The target is single-stranded DNA-binding protein from Actinomycetes.

Target sequence: MAAGETTITVVGNLTADPELRFTPSGAAVANFTVASTPRIFDRQSGEWRDGEALFLRCNIWRQAAENVAESLTRGMRVIVSGRLRQRSFETREGEKRTVIELEVDEIGPSLRYATAKVNKVSRGSGSGGFGSSAPAAPADDPWGSAPPAGSAGYSDEPPF

Starting binder sequence: GYSYSLEDPGFLRTFLALVEFFSLDELREVLRIARKIDTEDEMMAEFMRVARRAGRRKGVPVSESEGKRMLAHFFEVYDELEEYVRRNQ

Predicted complex (target, then binder):
């Protein structure tokens, strides 16, 4: 976990089908919103009641984005874990907007009220053998490597 | 039949509250809105319009906070509401 990151888990329902897009570099991203209502025990009434609703925008990248777009639809209950990020952009009218989004690390359907069947997408990669891999290359070494296109893309903020 | 989620007392209460508050036509309207609108702000605005109209008919004011909660509940029981509307044409 990188220093200063805020990691959270949210359980809720999708408000729309995930929207799958591809960046100019070809990276897949899926966008969706999770609606979550916490339950609060009211000691005075002895009953559970709902707290303030949360509507949280989520982004997920690469293969997981395609899996999400293929697997999840509006209304489905999901469990989402990721890192909170604040993002700013300018509207077509020139207005600056700031939003808080979740960069998703893990997502799955909730099985509290449903069943699911899971299909593995890595079936073709099994022909290459086992999980034996060379030691992972170091994380980006600011001293010893040509920067990746993302770090050299000074006009390209972390896409989310 | 209804889905397994209606066997959970919490889901049942949520579902019943919505179908008691909204008329069948209003439920059809919010389902149409949900299918067409995928931006959070537009969905909330259109949902609030329908909820406040229903509240005026029933003599029950709908605050912004209550509307947000109703919308979250709407998505929680979305599949059940679609089936309900379909069965009660």
């Amino acid at each position: 976990m990188a220093a200063g990151e805020t990691t959270i888990t949210v359980v809720g329902n999708l408000t729309a089908d995930p929207e799958l897009r591809f960046t100019p570099s070809g990276a897949a991203v899926a966008n969706f919103t999770v609606a979550s209502t916490p339950r609060i025990f009211d000691r005075q009434s002895g009953e559970w009641r709902d707290g303030e609703a949360l509507f949280l925008r989520c982004n997920i990248w690469r293969q997981a984005a395609e899996n999400v777009a293929e697997s999840l639809t509006r209304g489905m209950r999901v469990i989402v874990s990721g890192r909170l990020r604040q993002r700013s952009f300018e509207t077509r009218e020139g207005e600056k907007r700031t939003v808080i989004e979740l960069e998703v690390d893990e997502i799955g359907p909730s099985l509290r009220y449903a069943t699911a069947k899971v299909n593995k997408v890595s079936r073709g990669s099994g022909s290459g053998g086992f999980g034996s891999s060379a030691p992972a290359a170091p994380a980006d070494d600011p001293w010893g490597s040509a920067p990746p296109a993302g770090s050299a893309g000074y006009s390209d903020e972390p896409p989310f | 039949g209804y889905s397994y989620s209606l066997e959970d007392p919490g889901f049942l209460r949520t579902f019943l509250a919505l179908v008691e508050f909204f008329s069948l036509d209003e439920l059809r309207e919010v389902l149409r809105i949900a299918r067409k609108i995928d931006t959070e702000d537009e969905m909330m605005a259109e949902f609030m319009r329908v909820a406040r109209r229903a509240g005026r008919r029933k003599g029950v004011p709908v605050s912004e906070s209550e509307g947000k909660r109703m919308l979250a509940h709407f998505f929680e029981v979305y599949d059940e509401l679609e089936e309900y509307v379909r069965r009660n044409q």

All structures and binding changes described here are computational predictions, not experimental observations.

## Variant 1: F75Q

With F75Q, in helix 5, the binder is predicted to bind worse than the starting design. Its Phe75 rests against target Thr15 and Arg74, whereas the glutamine variant cannot be placed on the target reliably. Loss of the ring's nonpolar surface is a plausible cause, though there are no dependable new contacts to compare. The starting design remains the running best.

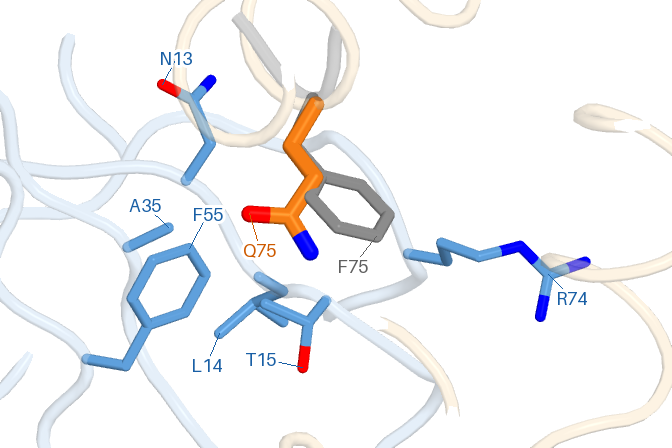
F75Q overlaid on the earlier pose, with the old side chain in gray, the new one in orange, and target residues including Thr15 and Arg74 in blue. The close-ups each come from a single predicted structure, whose polar contacts are dashed; a bond that most other predictions lack is treated as absent in the text.

## Variant 2: F11R

Computed binding goes up sharply with F11R, in helix 2. Both phenylalanine and arginine lie against target Tyr113. Elsewhere, binder Ala72 gains contact with target Phe55, and binder Asp8 loses its hydrogen bond to Tyr113. Arginine can pair with an aromatic ring while tolerating water better than phenylalanine, but these contacts do not clearly explain so large a gain. F11R is carried forward in the new running best.

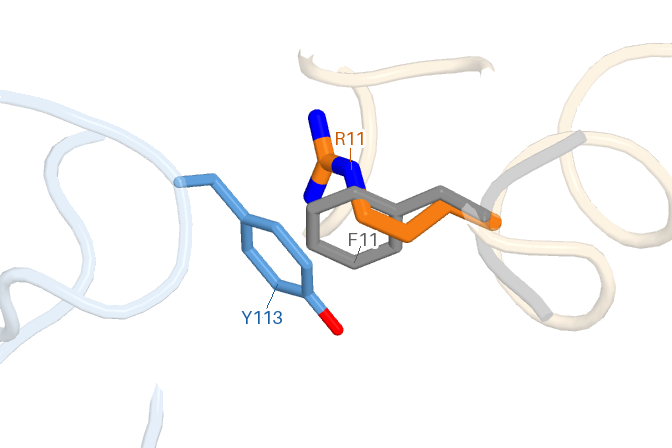
F11R beside target Tyr113.

## Variant 3: A34S

A34S, in helix 3, reduces predicted binding. The alanine only grazes target Thr15 and Arg74, while the serine makes a backbone hydrogen bond with Arg74. That bond may not repay the cost of drawing a polar group partly out of water. The running best stays as it is.

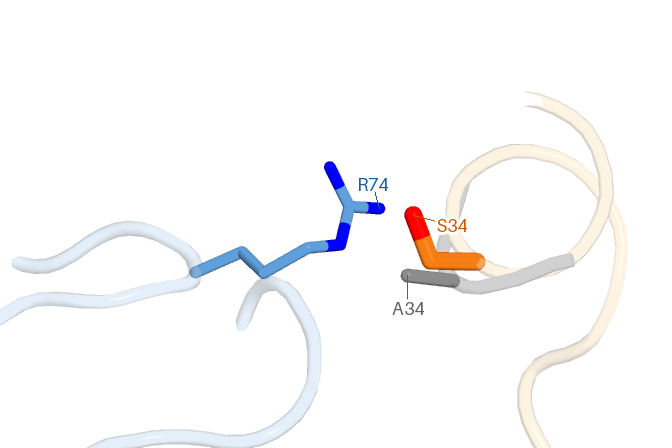
A34S next to target Arg74.

## Variant 4: R35Y and F75T

Combining R35Y in helix 3 with F75T in helix 5 sends computed binding down. Binder Arg35 hardly reaches target Arg74, whereas Tyr35 lies against it and forms a hydrogen bond. Binder Thr75 keeps the phenylalanine's contact with target Thr15 but not with Arg74. Elsewhere on the binder, Met43 meets Thr15, Glu82 forms a salt bridge with Arg74, and Ala72 leaves target Phe55. Losing the ring at 75 may outweigh the added contacts, although the two mutations are not tested separately. Neither is kept.

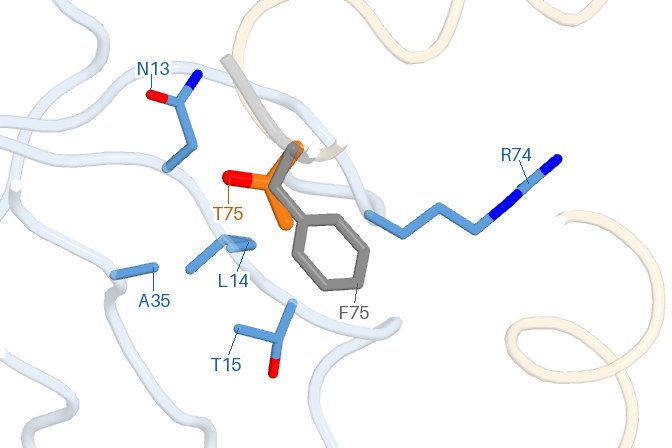
F75T among target Asn13, Leu14, Thr15, Ala35 and Arg74.

## Variant 5: R11P

Predicted binding is essentially unchanged by R11P, in helix 2. Proline contacts target Tyr113 as arginine does, but the binder shifts its position. Binder Asp8 trades packing for a hydrogen bond to Tyr113, binder Pro9 meets target Trp48, and binder Thr14 hydrogen-bonds to target Arg39, while binder Tyr78 loses target Gly75. A positive charge at 11 therefore seems dispensable, at least when the pose can adjust. The running best keeps Arg11.

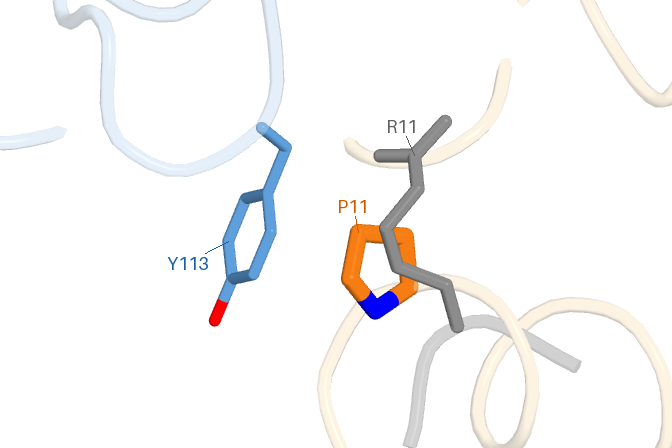
R11P alongside target Tyr113.

## Variant 6: H73Q

The H73Q variant, altered in helix 5, is predicted to bind about as well as the running best. Histidine and glutamine each form a hydrogen bond to target Asp50. Both offer a side-chain NH to a carboxylate, which suggests that the ring adds little here. His73 stays in the binder.

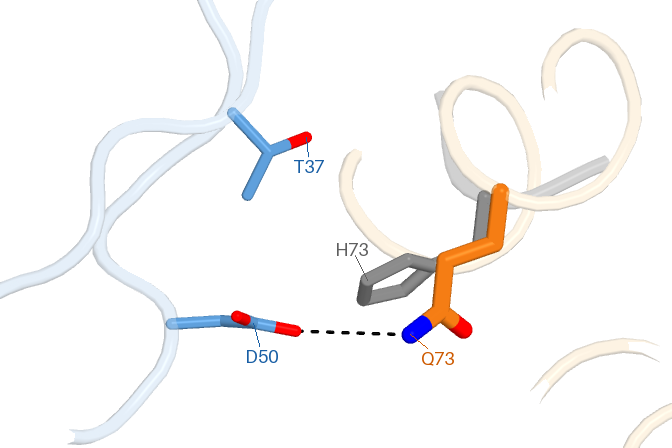
H73Q with target Thr37 and Asp50.

## Variant 7: M43H

Computed binding goes down with M43H, in helix 4. Methionine brushes target Thr15, while histidine finds no lasting partner. Binder Tyr2 gains contact with target Pro109, but binder Phe75 and Tyr78 lose their packing against target Arg74 and Gly75, respectively. A rigid, polar ring may fit less well than flexible methionine and disturb the seating of helix 5. The mutation is dropped.

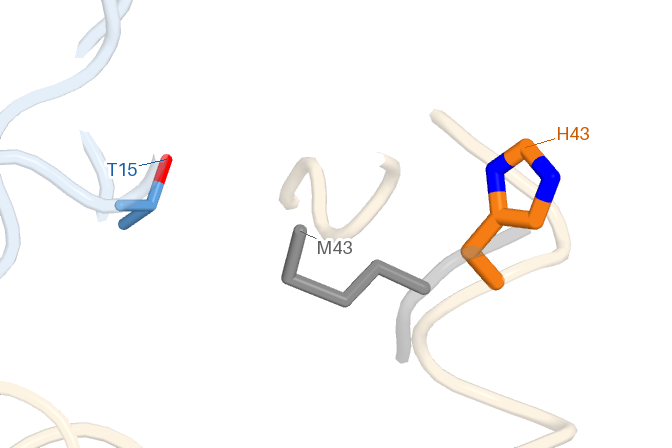
M43H shown with target Thr15.

## Variant 8: R35S and F75Q

With R35S in helix 3 and F75Q in helix 5, the binder is predicted to bind far worse. In the running best, Arg35 sits at the fringe of target Arg74, and Phe75 covers target Thr15 and Arg74. The variant has no trustworthy bound arrangement, so its contacts cannot be read. F75Q probably contributes, given its effect on the starting design, but the share due to R35S is unknown. Both are set aside.

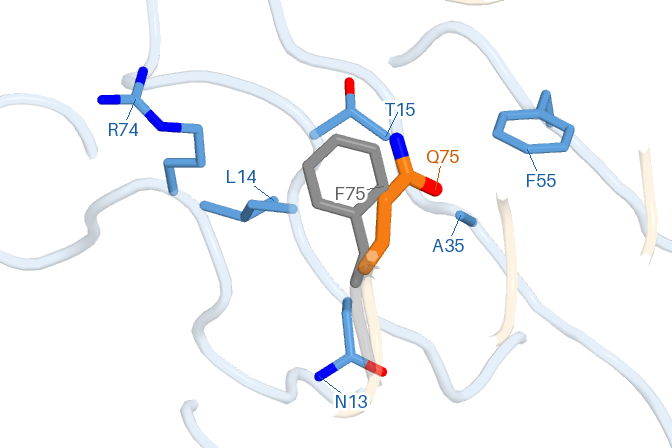
F75Q superimposed on the earlier pose, with target residues including Thr15, Phe55 and Arg74.

## Variant 9: S5W

S5W, in helix 1, leaves computed binding about level. Serine makes only glancing contact with target Tyr113, and tryptophan settles against no target residue, although binder Asp8 regains its hydrogen bond to Tyr113. The large ring apparently has no surface to cover from here. The running best retains Ser5.

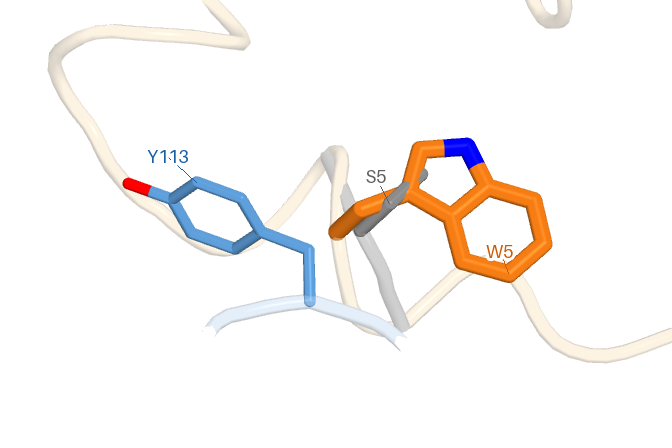
S5W shown with target Tyr113.

## Variant 10: A34S and E40I

Predicted binding is greatly improved by A34S in helix 3 together with E40I in helix 4. Binder Glu40 lies against target Thr33 and Arg57, with a hydrogen bond to the first and a salt bridge to the second. Ile40 gives up those bonds and nestles against target Thr15, Thr33 and Phe55. Binder Ser34 only skims target Arg74, and binder Ala72 loses contact with Phe55.

Because A34S alone reduces predicted binding on the same background, the gain points to E40I. The target's aromatic ring and threonine methyl groups likely suit a nonpolar side chain better than a carboxylate, which is costly to remove from water. Both mutations enter the new running best.

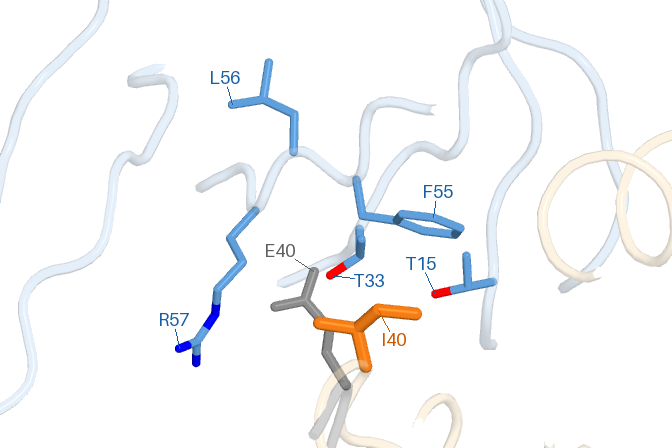
E40I among target Thr15, Thr33, Phe55, Leu56 and Arg57.

## Variant 11: K68W

With K68W, in helix 5, computed binding holds roughly steady. Lysine and tryptophan both lean on target Phe55. Binder Ala72 gains contact with that ring while binder Met44 loses it, so the extra bulk seems to redistribute packing without improving it. Lys68 remains in the running best.

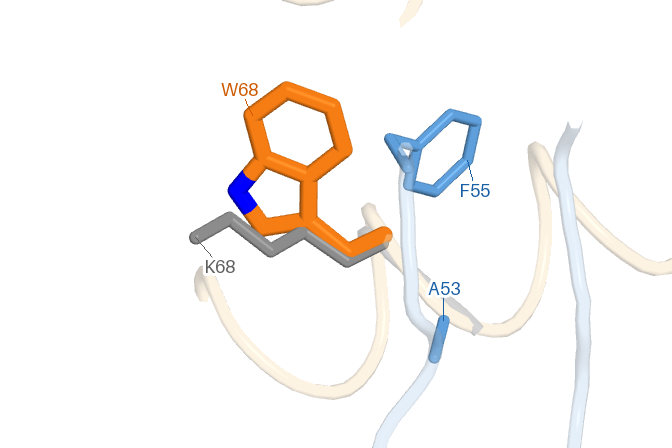
K68W beside target Ala53 and Phe55.

## Variant 12: F75A

The helix 5 mutation F75A lowers predicted binding. Phenylalanine packs against target Thr15 and Arg74, whereas alanine makes only faint contact with target Asn13, Leu14, Thr15, Ala35 and Gly75. Binder Ile40 and Met43 pick up contacts with target Arg57 and Thr15, respectively, and binder Arg35 approaches the like-charged Arg74. A methyl group is probably too small to fill the space left by the ring. The binder keeps Phe75.

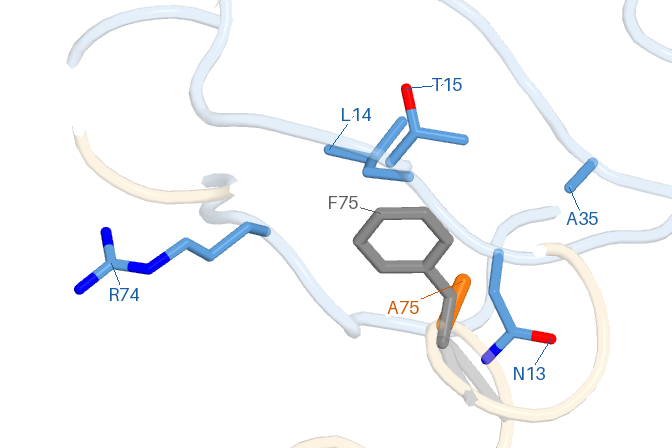
F75A with target Asn13, Leu14, Thr15, Ala35 and Arg74.

## Variant 13: F75T and E76Y

When F75T and E76Y are made together in helix 5, computed binding falls steeply. Binder Thr75 touches target Asn13 and Thr15 but lacks the phenylalanine's contact with target Arg74. Binder Tyr76 lies against Asn13, which the glutamate scarcely reaches. Binder Tyr2 gains contacts with target Pro109, Ala114 and the Ser110 backbone, while binder Ser65 loses its hydrogen bond to target Glu52. The result fits a need for the ring at 75, though E76Y may also carry a cost. Neither mutation is retained.

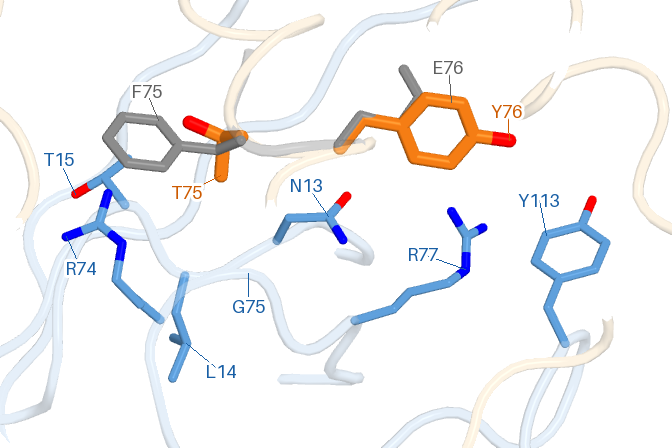
F75T and E76Y with target residues including Asn13, Thr15 and Arg74.

## Variant 14: T39D

The T39D variant, changed in the loop before helix 4, is predicted to bind better. Threonine has no consistent target partner, whereas aspartate forms a salt bridge with target Arg57. Binder Asp38 and Met43 also come to rest against target Ala16 and Thr15, respectively. The new carboxylate plausibly restores the charge pairing given up with E40I while leaving the nonpolar patch to isoleucine. This variant becomes the running best.

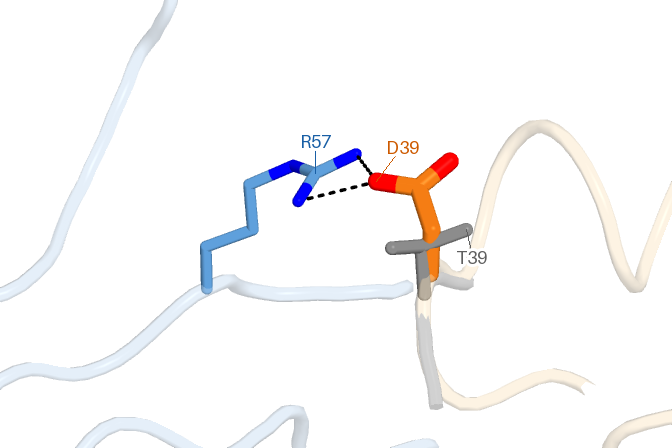
T39D next to target Arg57.

## Variant 15: S65K

S65K, in helix 5, makes little difference to predicted binding. Serine hydrogen-bonds to target Glu52, while lysine lies against it without forming a salt bridge. Binder Phe75 adds a backbone hydrogen bond with target Asn13. The changes may simply offset each other, and Ser65 stays in the running best.

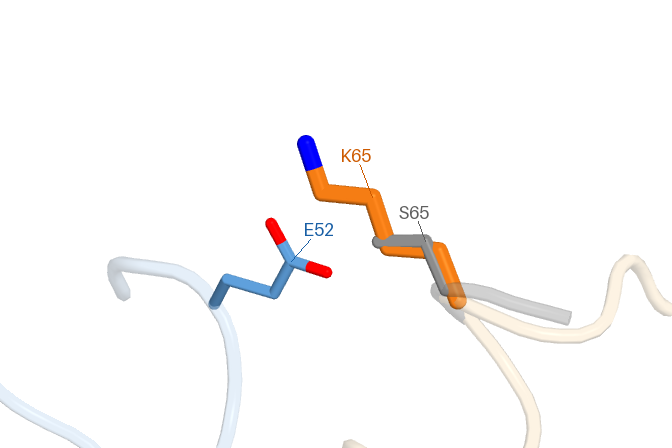
S65K alongside target Glu52.

## Variant 16: R11L and I40L

Pairing R11L in helix 2 with I40L in helix 4 reduces predicted binding. Binder Leu11 maintains contact with target Tyr113. Binder Leu40 keeps target Thr33 and Phe55 but exchanges Thr15 for Arg57. Binder Asp39 loses its salt bridge to Arg57 and binder Met43 leaves Thr15, although binder Asp41 gains a salt bridge with target Arg97. Leucine's different branching may fit position 40 less well, but its effect cannot be separated from that of R11L. Neither is carried forward.

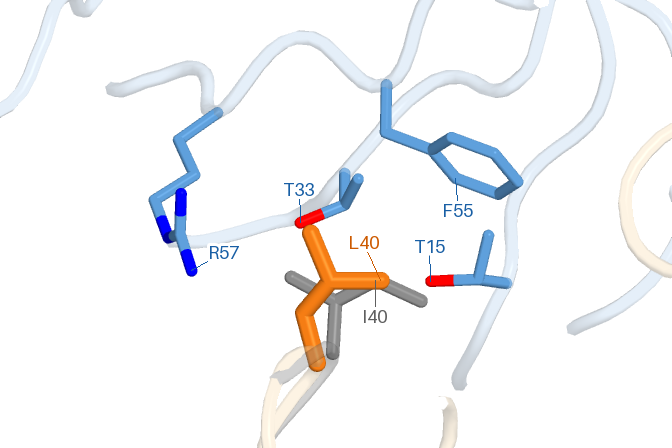
I40L among target Thr15, Thr33, Phe55 and Arg57.

## The resulting design

The best design overall is variant 14, which carries F11R, A34S, T39D and E40I. It is predicted to bind far better than the starting design, and its interface is modelled with confidence.

Final binder sequence: GYSYSLEDPGRLRTFLALVEFFSLDELREVLRISRKIDDIDEMMAEFMRVARRAGRRKGVPVSESEGKRMLAHFFEVYDELEEYVRRNQ

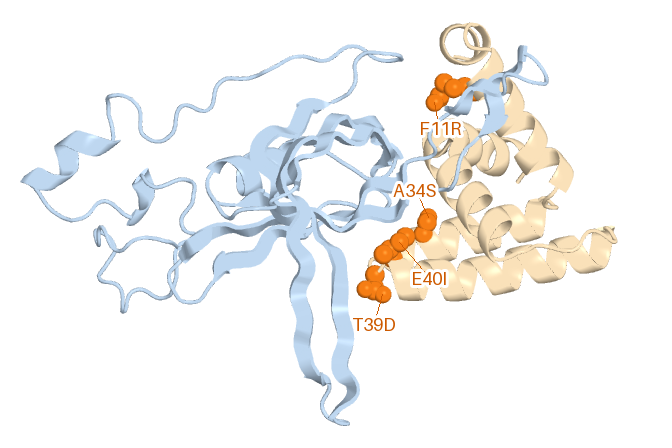
The whole final complex, with the target in pale blue, the binder in pale orange, and side chains that differ from the start as orange spheres.

## What the predictions favor

The predictions favor nonpolar packing from helices 4 and 5 over target Thr15, Thr33 and Phe55. Isoleucine is preferred to glutamate at binder position 40, with binder Met43 on Thr15 and binder Met44, Lys68 and Leu71 around Phe55. Position 75 favors phenylalanine, which spans target Thr15 and Arg74 alongside binder Tyr78. Every variant with a smaller or more polar residue at 75 is predicted to bind worse.

Around this patch, the favored contacts are largely polar. Binder Asp39 joins Asp41 in pairing with target Arg57, binder Ser65 and Arg69 engage target Glu52, and either histidine or glutamine at 73 can hydrogen-bond to target Asp50. At binder position 11, facing target Tyr113, arginine is strongly preferred to phenylalanine, though proline does about as well as arginine.

The predictions argue against removing the ring at binder position 75 or placing histidine at 43. Serine at 34 is unfavorable as a single change, despite its presence in the final design, and tryptophan at 5 or 68 and lysine at 65 bring no computed benefit.